Interviewer: The target is a DUF72 domain-containing protein from Chloroflexota.

Target sequence: MPLYLGCPMWGLKLWVGNFFPAKAKQRDFLSLYSRRLNTVEGNTTFYSLPSAETADRWRDETPPGFKFCLKFPRAISHEKRLRNAEAETARFLDCLARLGDRCGPAFLQLPPTFGSQHLPSLISFLDTLSQNFRYAVEVRHPSFFES

Starting minibinder: MIELTKELLEEAKKFFGDEIKITGIAYEPRTNQFFIRIEAKKDGVKNRFIVWADENPEELLKFLR

A model of the two together, with the target as the first chain:
């Protein structure tokens, strides 16, 4: 049963000549990264989703077994706080579908102000999600860590 | 596909830092999926990581111990 280890992005110019070979080009960063680590946290989807063509390239450029763990957009988790976000959620899930077998668990990072009193809203939201994908919920409010 | 081992984790620390702390946990009860956030620090620069197991959390739980 493999463990997965990954970074919050796959390409920094600072990695050239260190984590990446000295002559690495930006167009090669994803391929180089995915030969060194087996997952990545796709944090850019918090701000904007890739085009269908870009998502297809992510799938095609990475080896079998590599997993993208995409972050739910801030529009869903932070701006709408899981309510009335059906259109945004459908677009995000379409992006996950394009990744195919490169789709790892998508993570829902809740705002620091999302306390346990909002748990019914969280449960209602999770119940609407397609069971074709895996998810993980990250809570940050202290109320989730109290006995 | 590269399988994560303790040796690969130690190699990653050389590039990203060895001052390690767990900074978050994500969980999905329907699949028993765990997703652990780790922060590594090197020379004042923080680097973040995720660690997770594909289907069974037992390997991830052993990693945390």
């Amino acid at each position: 049963m493999p463990l997965y280890l990954g970074c919050p992005m796959w390409g920094l110019k600072l990695w050239v000549g260190n984590f990446f070979p000295a002559k690495a080009k930006q167009r090669d960063f994803l391929s180089l990264y995915s030969r060194r680590l087996n997952t990545v946290e796709g944090n850019t989807t918090f701000y904007s989703l890739p085009s269908a063509e870009t998502a297809d390239r992510w799938r095609d450029e990475t080896p079998p077994g590599f997993k993208f763990c995409l972050k739910f957009p801030r529009a869903i988790s932070h701006e709408k706080r899981l309510r009335n976000a059906e259109a945004e959620t459908a677009r995000f899930l379409d992006c996950l579908a394009r990744l195919g077998d490169r789709c790892g668990p998508a993570f829902l990072q809740l705002p620091p102000t999302f306390g346990s009193q909002h748990l019914p809203s969280l449960i209602s939201f999770l119940d609407t999600l397609s069971q074709n994908f895996r998810y993980a919920v990250e809570v940050r409010h202290p109320s989730f860590f109290e006995s | 596909m590269i399988e994560l081992t303790k040796e690969l984790l130690e190699e990653a620390k050389k590039f990203f830092g060895d001052e390690i702390k767990i900074t978050g946990i994500a969980y999905e009860p329907r699949t028993n999926q765990f997703f652990i956030r780790i922060e590594a620090k090197k020379d004042g620069v923080k680097n973040r990581f995720i660690v997770w197991a594909d289907e069974n959390p037992e390997e991830l739980l052993k990693f945390l111990r």

Designer: Every structure and binding effect discussed here is computed, not measured.

Interviewer: What does p.Ile2Asp + p.Arg30Gln + p.Asn56Ser do to binding?

Designer: Predicted binding becomes stronger, making this the current lead. In the binder's loop, Arg30 hydrogen-bonds to the backbone of target Leu126, whereas Gln30 bonds to that of Phe133 and Tyr135. Asp2 gives up isoleucine's contacts with target Arg35, Arg36 and Asn38, and position 56 makes no lasting contact either way. Glutamine may help, but no mutation is isolated.

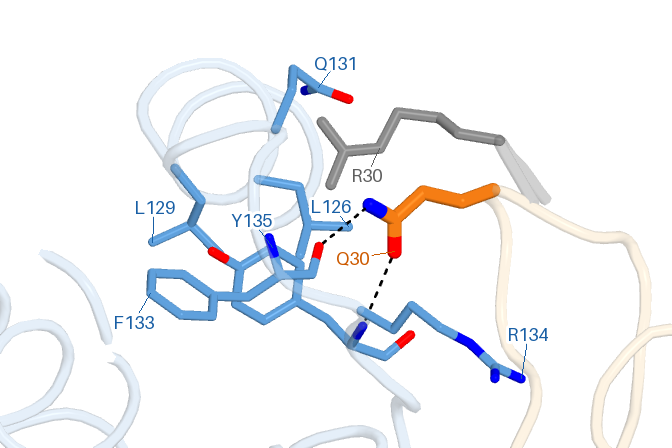
Close-up of p.Arg30Gln near target Leu126, Phe133 and Tyr135, with the old side chain gray, the new one orange and target residues blue. In every panel, a dashed line is a polar contact in that particular model; only those that persist from model to model count as bonds in the text.

Interviewer: Briefly: p.Leu8Ser + p.Trp52Val + p.Ala53Met and binding?

Designer: The prediction is a severe impairment. Trp52, on the binder's third strand, lies against target Tyr4, Thr39, Lys67, Cys69 and Pro105, hydrogen-bonding to Thr39 and Tyr4's backbone. Valine only grazes the target. Ser8 also loosens the first helix's hold, while Met53 reaches target Met1. Losing the broad indole ring is probably the main cost.

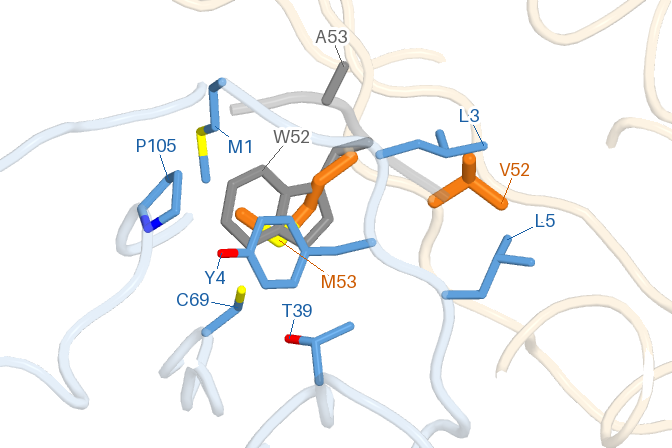
Close-up of p.Trp52Val + p.Ala53Met with target Met1, Tyr4, Thr39, Cys69 and Pro105.

Interviewer: Could you tell me whether p.Glu28Asp improves affinity?

Designer: No, computed affinity drops. On the binder's first strand, aspartate keeps glutamate's salt bridge to target Arg134 but leans against Tyr135 instead, and binder Gln30 loses its bond to that tyrosine's backbone. Charge alone seems insufficient, so reach probably matters too.

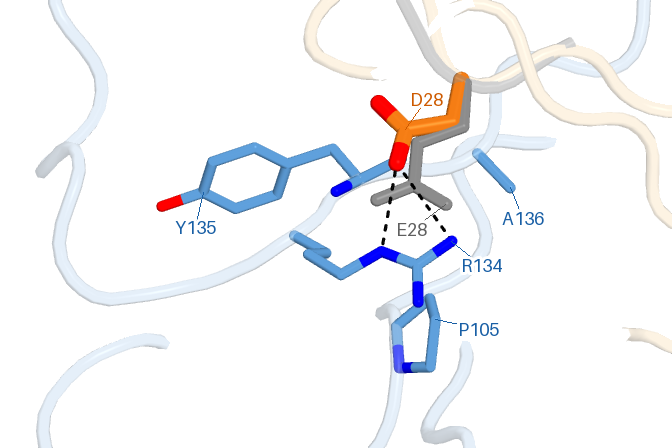
Close-up of p.Glu28Asp with target Arg134 and Tyr135.

Interviewer: Does p.Phe15Leu push affinity up or down?

Designer: Down, in the model. Phe15, in the binder's first helix, rests against target Asn18 and Phe19, while leucine keeps only Phe19. Neighbouring binder Phe16 also loses target Trp15 and Phe19. This aromatic patch seems to prefer a broad, flat ring.

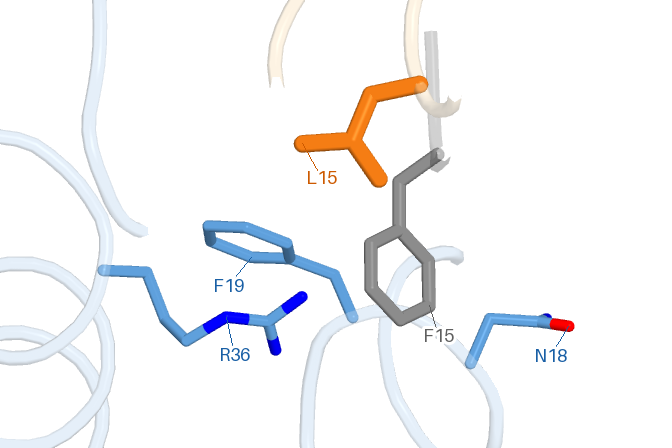
Close-up of p.Phe15Leu with target Asn18 and Phe19.

Interviewer: What consequence does p.Leu8Gln + p.Arg48Tyr + p.Leu60Glu have?

Designer: Binding is expected to weaken. Binder Leu8 nestles against target Leu5, Leu37 and Asn38, but glutamine merely brushes Arg36. Position 48 still meets target Pro8, and position 60 still skims Leu3. A polar amide probably suits the leucine-rich patch poorly, though the other mutations may contribute.

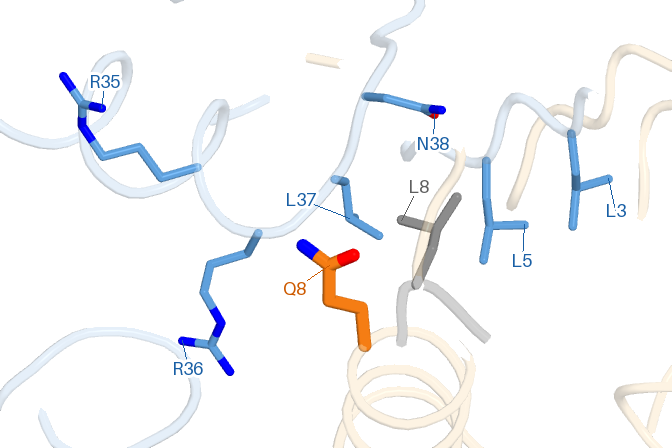
Close-up of p.Leu8Gln with target Leu5, Arg36, Leu37 and Asn38.

Interviewer: And p.Val51Tyr + p.Asp54Gly + p.Glu59Met?

Designer: They impair modelled binding. On the binder's third strand, Tyr51 loses valine's contact with target Leu3, and adjacent Ile50 loses Thr39 and Cys69. Gly54 forfeits aspartate's salt bridge to target Arg134, and Met59 makes no lasting contact. The bulky tyrosine may unsettle the strand, but blame cannot be divided.

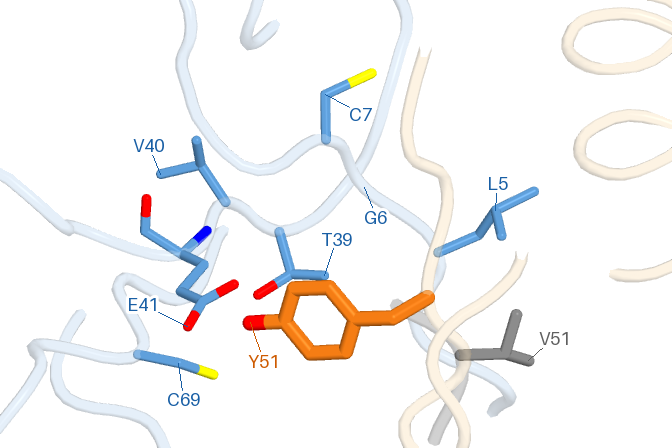
Close-up of p.Val51Tyr with target Leu5, Gly6, Thr39 and Cys69.

Interviewer: Does p.Glu11Phe + p.Pro29Ile + p.Phe49Ile improve affinity?

Designer: No, predicted affinity is about steady, so the current lead stays. Binder Phe11 trades a salt bridge with target Arg36 for added contact with Leu37. Ile29, unlike proline, can donate a backbone hydrogen bond, and it pairs with target Tyr135. However, Ile49 only skims the target's Leu5 to Cys7 stretch, which phenylalanine covers. Gains and losses may cancel.

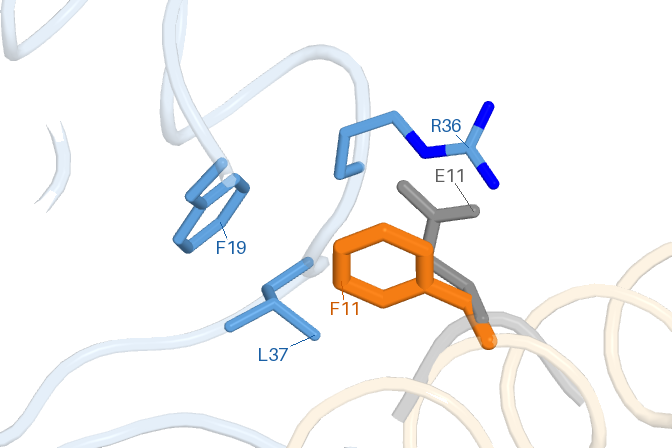
Close-up of p.Glu11Phe with target Phe19, Arg36 and Leu37.

Interviewer: Which way does p.Leu8Met move affinity?

Designer: Up, by prediction, and this becomes the current lead. Methionine keeps target Leu37 and Asn38 but releases Leu5, while binder Leu9 now settles against Leu3 and Leu5. A flexible hydrophobic side chain may let the helix seat better.

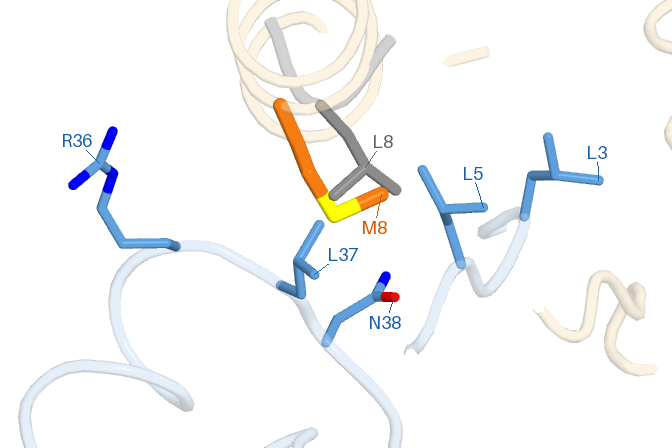
Close-up of p.Leu8Met with target Leu3, Leu5, Leu37 and Asn38.

Interviewer: How does p.Leu9Phe + p.Asp54Ile + p.Phe63Asp affect binding?

Designer: Computed binding is essentially unchanged, and the mutations are not kept. Binder Phe9 holds target Leu5 but loses Leu3, Asp63 also leaves Leu3, and Ile54 gives up the Arg134 salt bridge. New contacts, including binder Met1 with target Leu3, may compensate, but don't clearly explain the result.

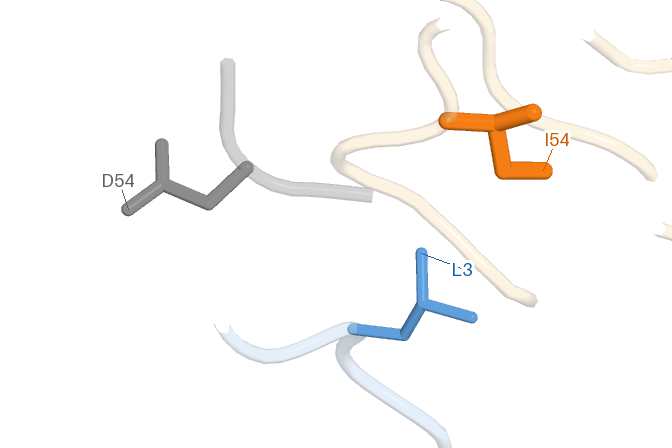
Close-up of p.Asp54Ile with target Leu3, the old binder laid onto the new pose.

Interviewer: Briefly: p.Glu3Lys + p.Glu28Asn + p.Glu55Asn?

Designer: Expected binding suffers. Binder Asn28 hydrogen-bonds to the backbone of target Tyr135 but cannot form glutamate's salt bridge with Arg134, and binder Gln30 loses its backbone bonds to Phe133 and Tyr135. Asn55 leaves target Met1, and position 3 stays out of contact. As with aspartate, shortening residue 28 may disturb the neighbouring loop.

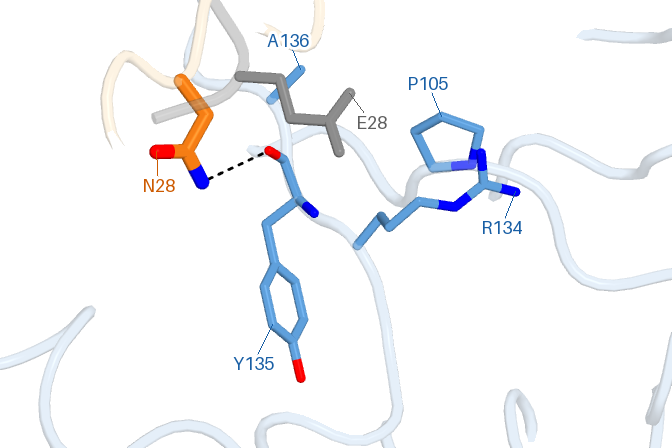
Close-up of p.Glu28Asn with target Arg134 and Tyr135.

Interviewer: Would p.Glu11Asp + p.Phe35Met + p.Phe49Leu improve affinity?

Designer: Yes, modelled affinity improves, and this is now the current lead. Met35, on the binder's second strand, keeps target Ala136 and exchanges Phe107 for Cys69 and Pro105. Asp11 preserves the Arg36 salt bridge, and Leu49 still covers target Leu5 to Cys7. Binder Phe16 gains target Cys7 and Leu37. Slimmer side chains may allow a closer fit, though none earns credit alone.

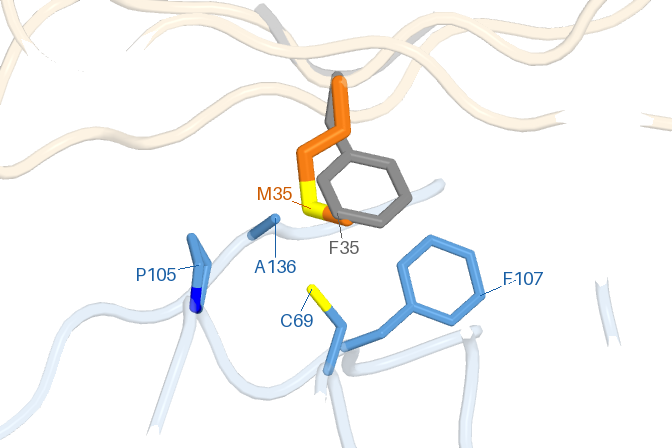
Close-up of p.Phe35Met with target Cys69, Pro105, Phe107 and Ala136.

Interviewer: Up or down with p.Pro29Leu + p.Val45Lys + p.Leu60Ile?

Designer: Neither, the prediction suggests, so the current lead stands. Binder Leu29, like proline, only brushes target Leu126 and Tyr135, position 45 makes no lasting contact, and Ile60 eases away from target Leu3. These look like peripheral changes.

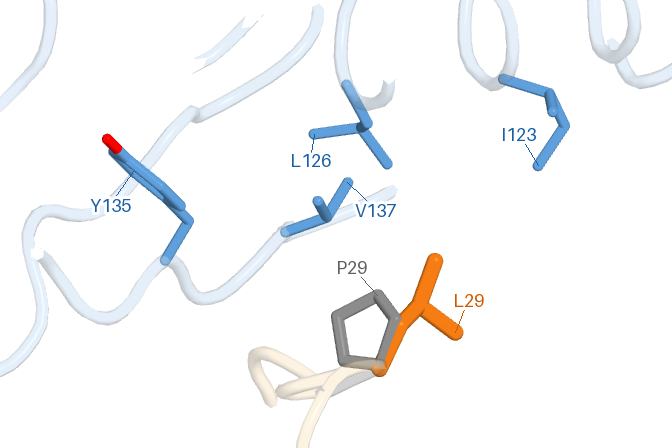
Close-up of p.Pro29Leu with target Leu126, Tyr135 and Val137.

Interviewer: What follows from p.Met8Ala + p.Ile25Phe + p.Asp54Glu?

Designer: Weaker predicted binding. Binder Glu54 replaces the Arg134 salt bridge with hydrogen bonds to target Pro2, Tyr4 and Arg134, and Phe25 finds new contact. But Ala8 trades target Asn38 for Leu5, and binder Leu9 loses Leu3 and Leu5. A poorer helix fit may outweigh the added bonds.

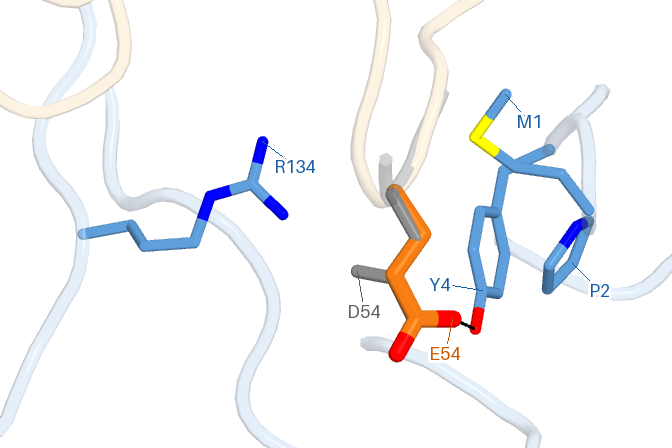
Close-up of p.Asp54Glu with target Pro2, Tyr4 and Arg134.

Interviewer: And binding with p.Asp2Ile + p.Glu28Tyr + p.Val51Phe?

Designer: Greatly impaired, in the computation. Binder Ile2 gains contacts around target Arg35 and Pro63 to Phe66, and Phe51 extends from Leu3 to Tyr4 and Leu5. Yet Tyr28 abandons the Arg134 salt bridge for Leu126 and Tyr135, and binder Leu9 again loses both target leucines. The new contacts may come at the price of a less favorable pose.

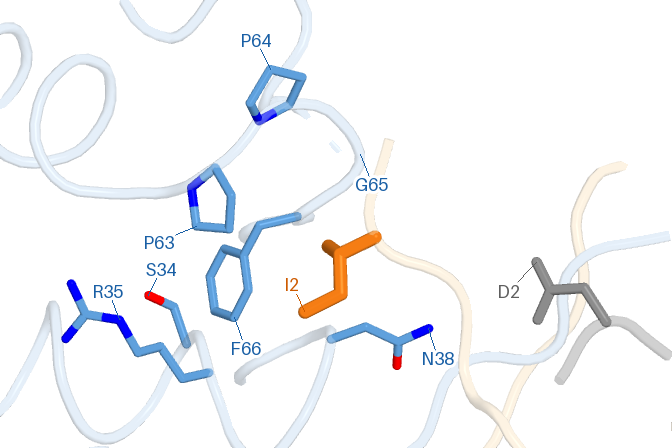
Close-up of p.Asp2Ile with target Arg35, Asn38, Pro64 and Phe66, the old binder laid onto the new pose.

Interviewer: Is affinity improved by p.Leu9Phe + p.Glu28Lys + p.Pro29Val?

Designer: No, expected affinity falls. Binder Phe9 keeps target Leu3 and Leu5, and Val29 adds a backbone bond with Tyr135. Lys28, however, loses the salt bridge and brings a positive charge near target Arg134. That reversal is the likeliest cause.

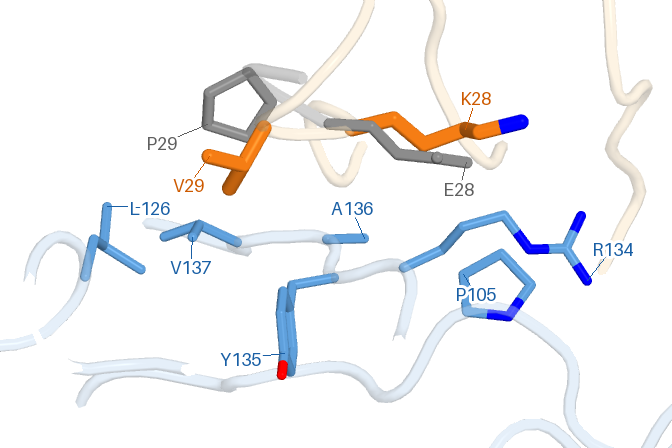
Close-up of p.Glu28Lys + p.Pro29Val with target Pro105, Arg134 and Tyr135.

Interviewer: In which direction does p.Phe16Val + p.Gln30His + p.Glu59Gln push affinity?

Designer: Sharply down, as modelled. Binder Phe16 spans target Cys7, Trp15, Phe19 and Leu37, none of which valine holds. His30 rests against target Arg134 without glutamine's bonds to the backbone, and Gln59 loses a faint touch on Leu3. Both the lost ring and the lost hydrogen bonds probably count.

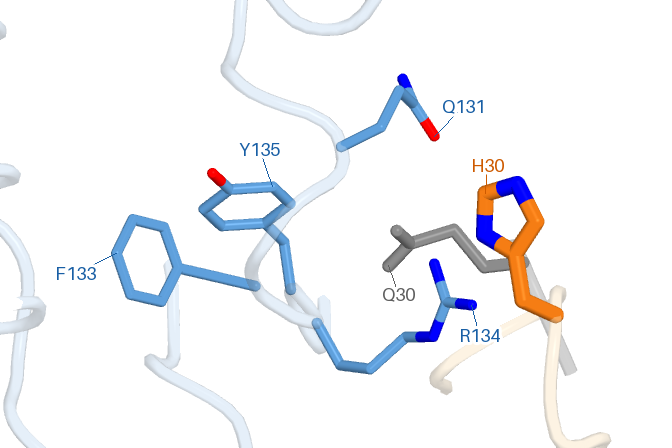
Close-up of p.Gln30His with target Phe133, Arg134 and Tyr135.

Interviewer: Which candidate is best overall?

Designer: The one carrying p.Ile2Asp + p.Leu8Met + p.Glu11Asp + p.Arg30Gln + p.Phe35Met + p.Phe49Leu + p.Asn56Ser. It is predicted to bind far better than the starting design, with a confidently modelled interface.

Its sequence: MDELTKEMLEDAKKFFGDEIKITGIAYEPQTNQFMIRIEAKKDGVKNRLIVWADESPEELLKFLR

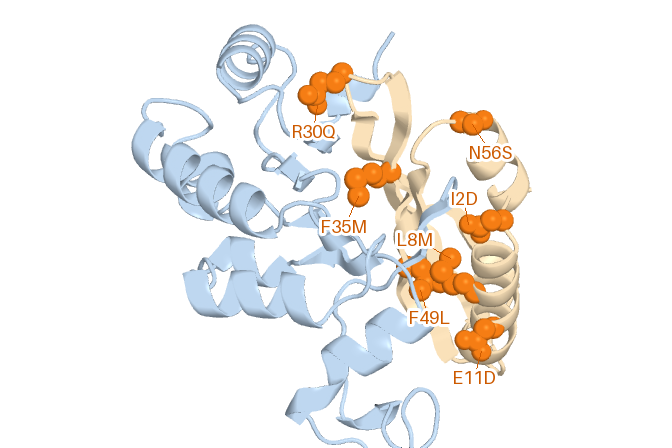
The final complex, with the target pale blue, the binder pale orange and side chains that differ from the start as orange spheres.

Interviewer: What does this target want from a binder?

Designer: The predictions favor strands that pair with the target's backbone: binder Ile50 and Trp52 with target Gly6 and Tyr4, and binder Tyr27 with Val137. Around that frame, they favor tryptophan at binder position 52, phenylalanines at 15 and 16 for the aromatic patch, and methionine at 8. Met35 and Leu49 fit too, though their evidence is shared.

For polar contacts, they favor glutamate at binder position 28 facing target Arg134, and glutamine at 30 for the nearby backbone. Binder Arg37 bridges target Glu41 and Glu138, though it is never varied.

They disfavor shrinking the aromatic anchors or replacing Glu28, even with aspartate. Small or polar residues at 8 and aromatics at 51 also look risky, although they appear only alongside other mutations.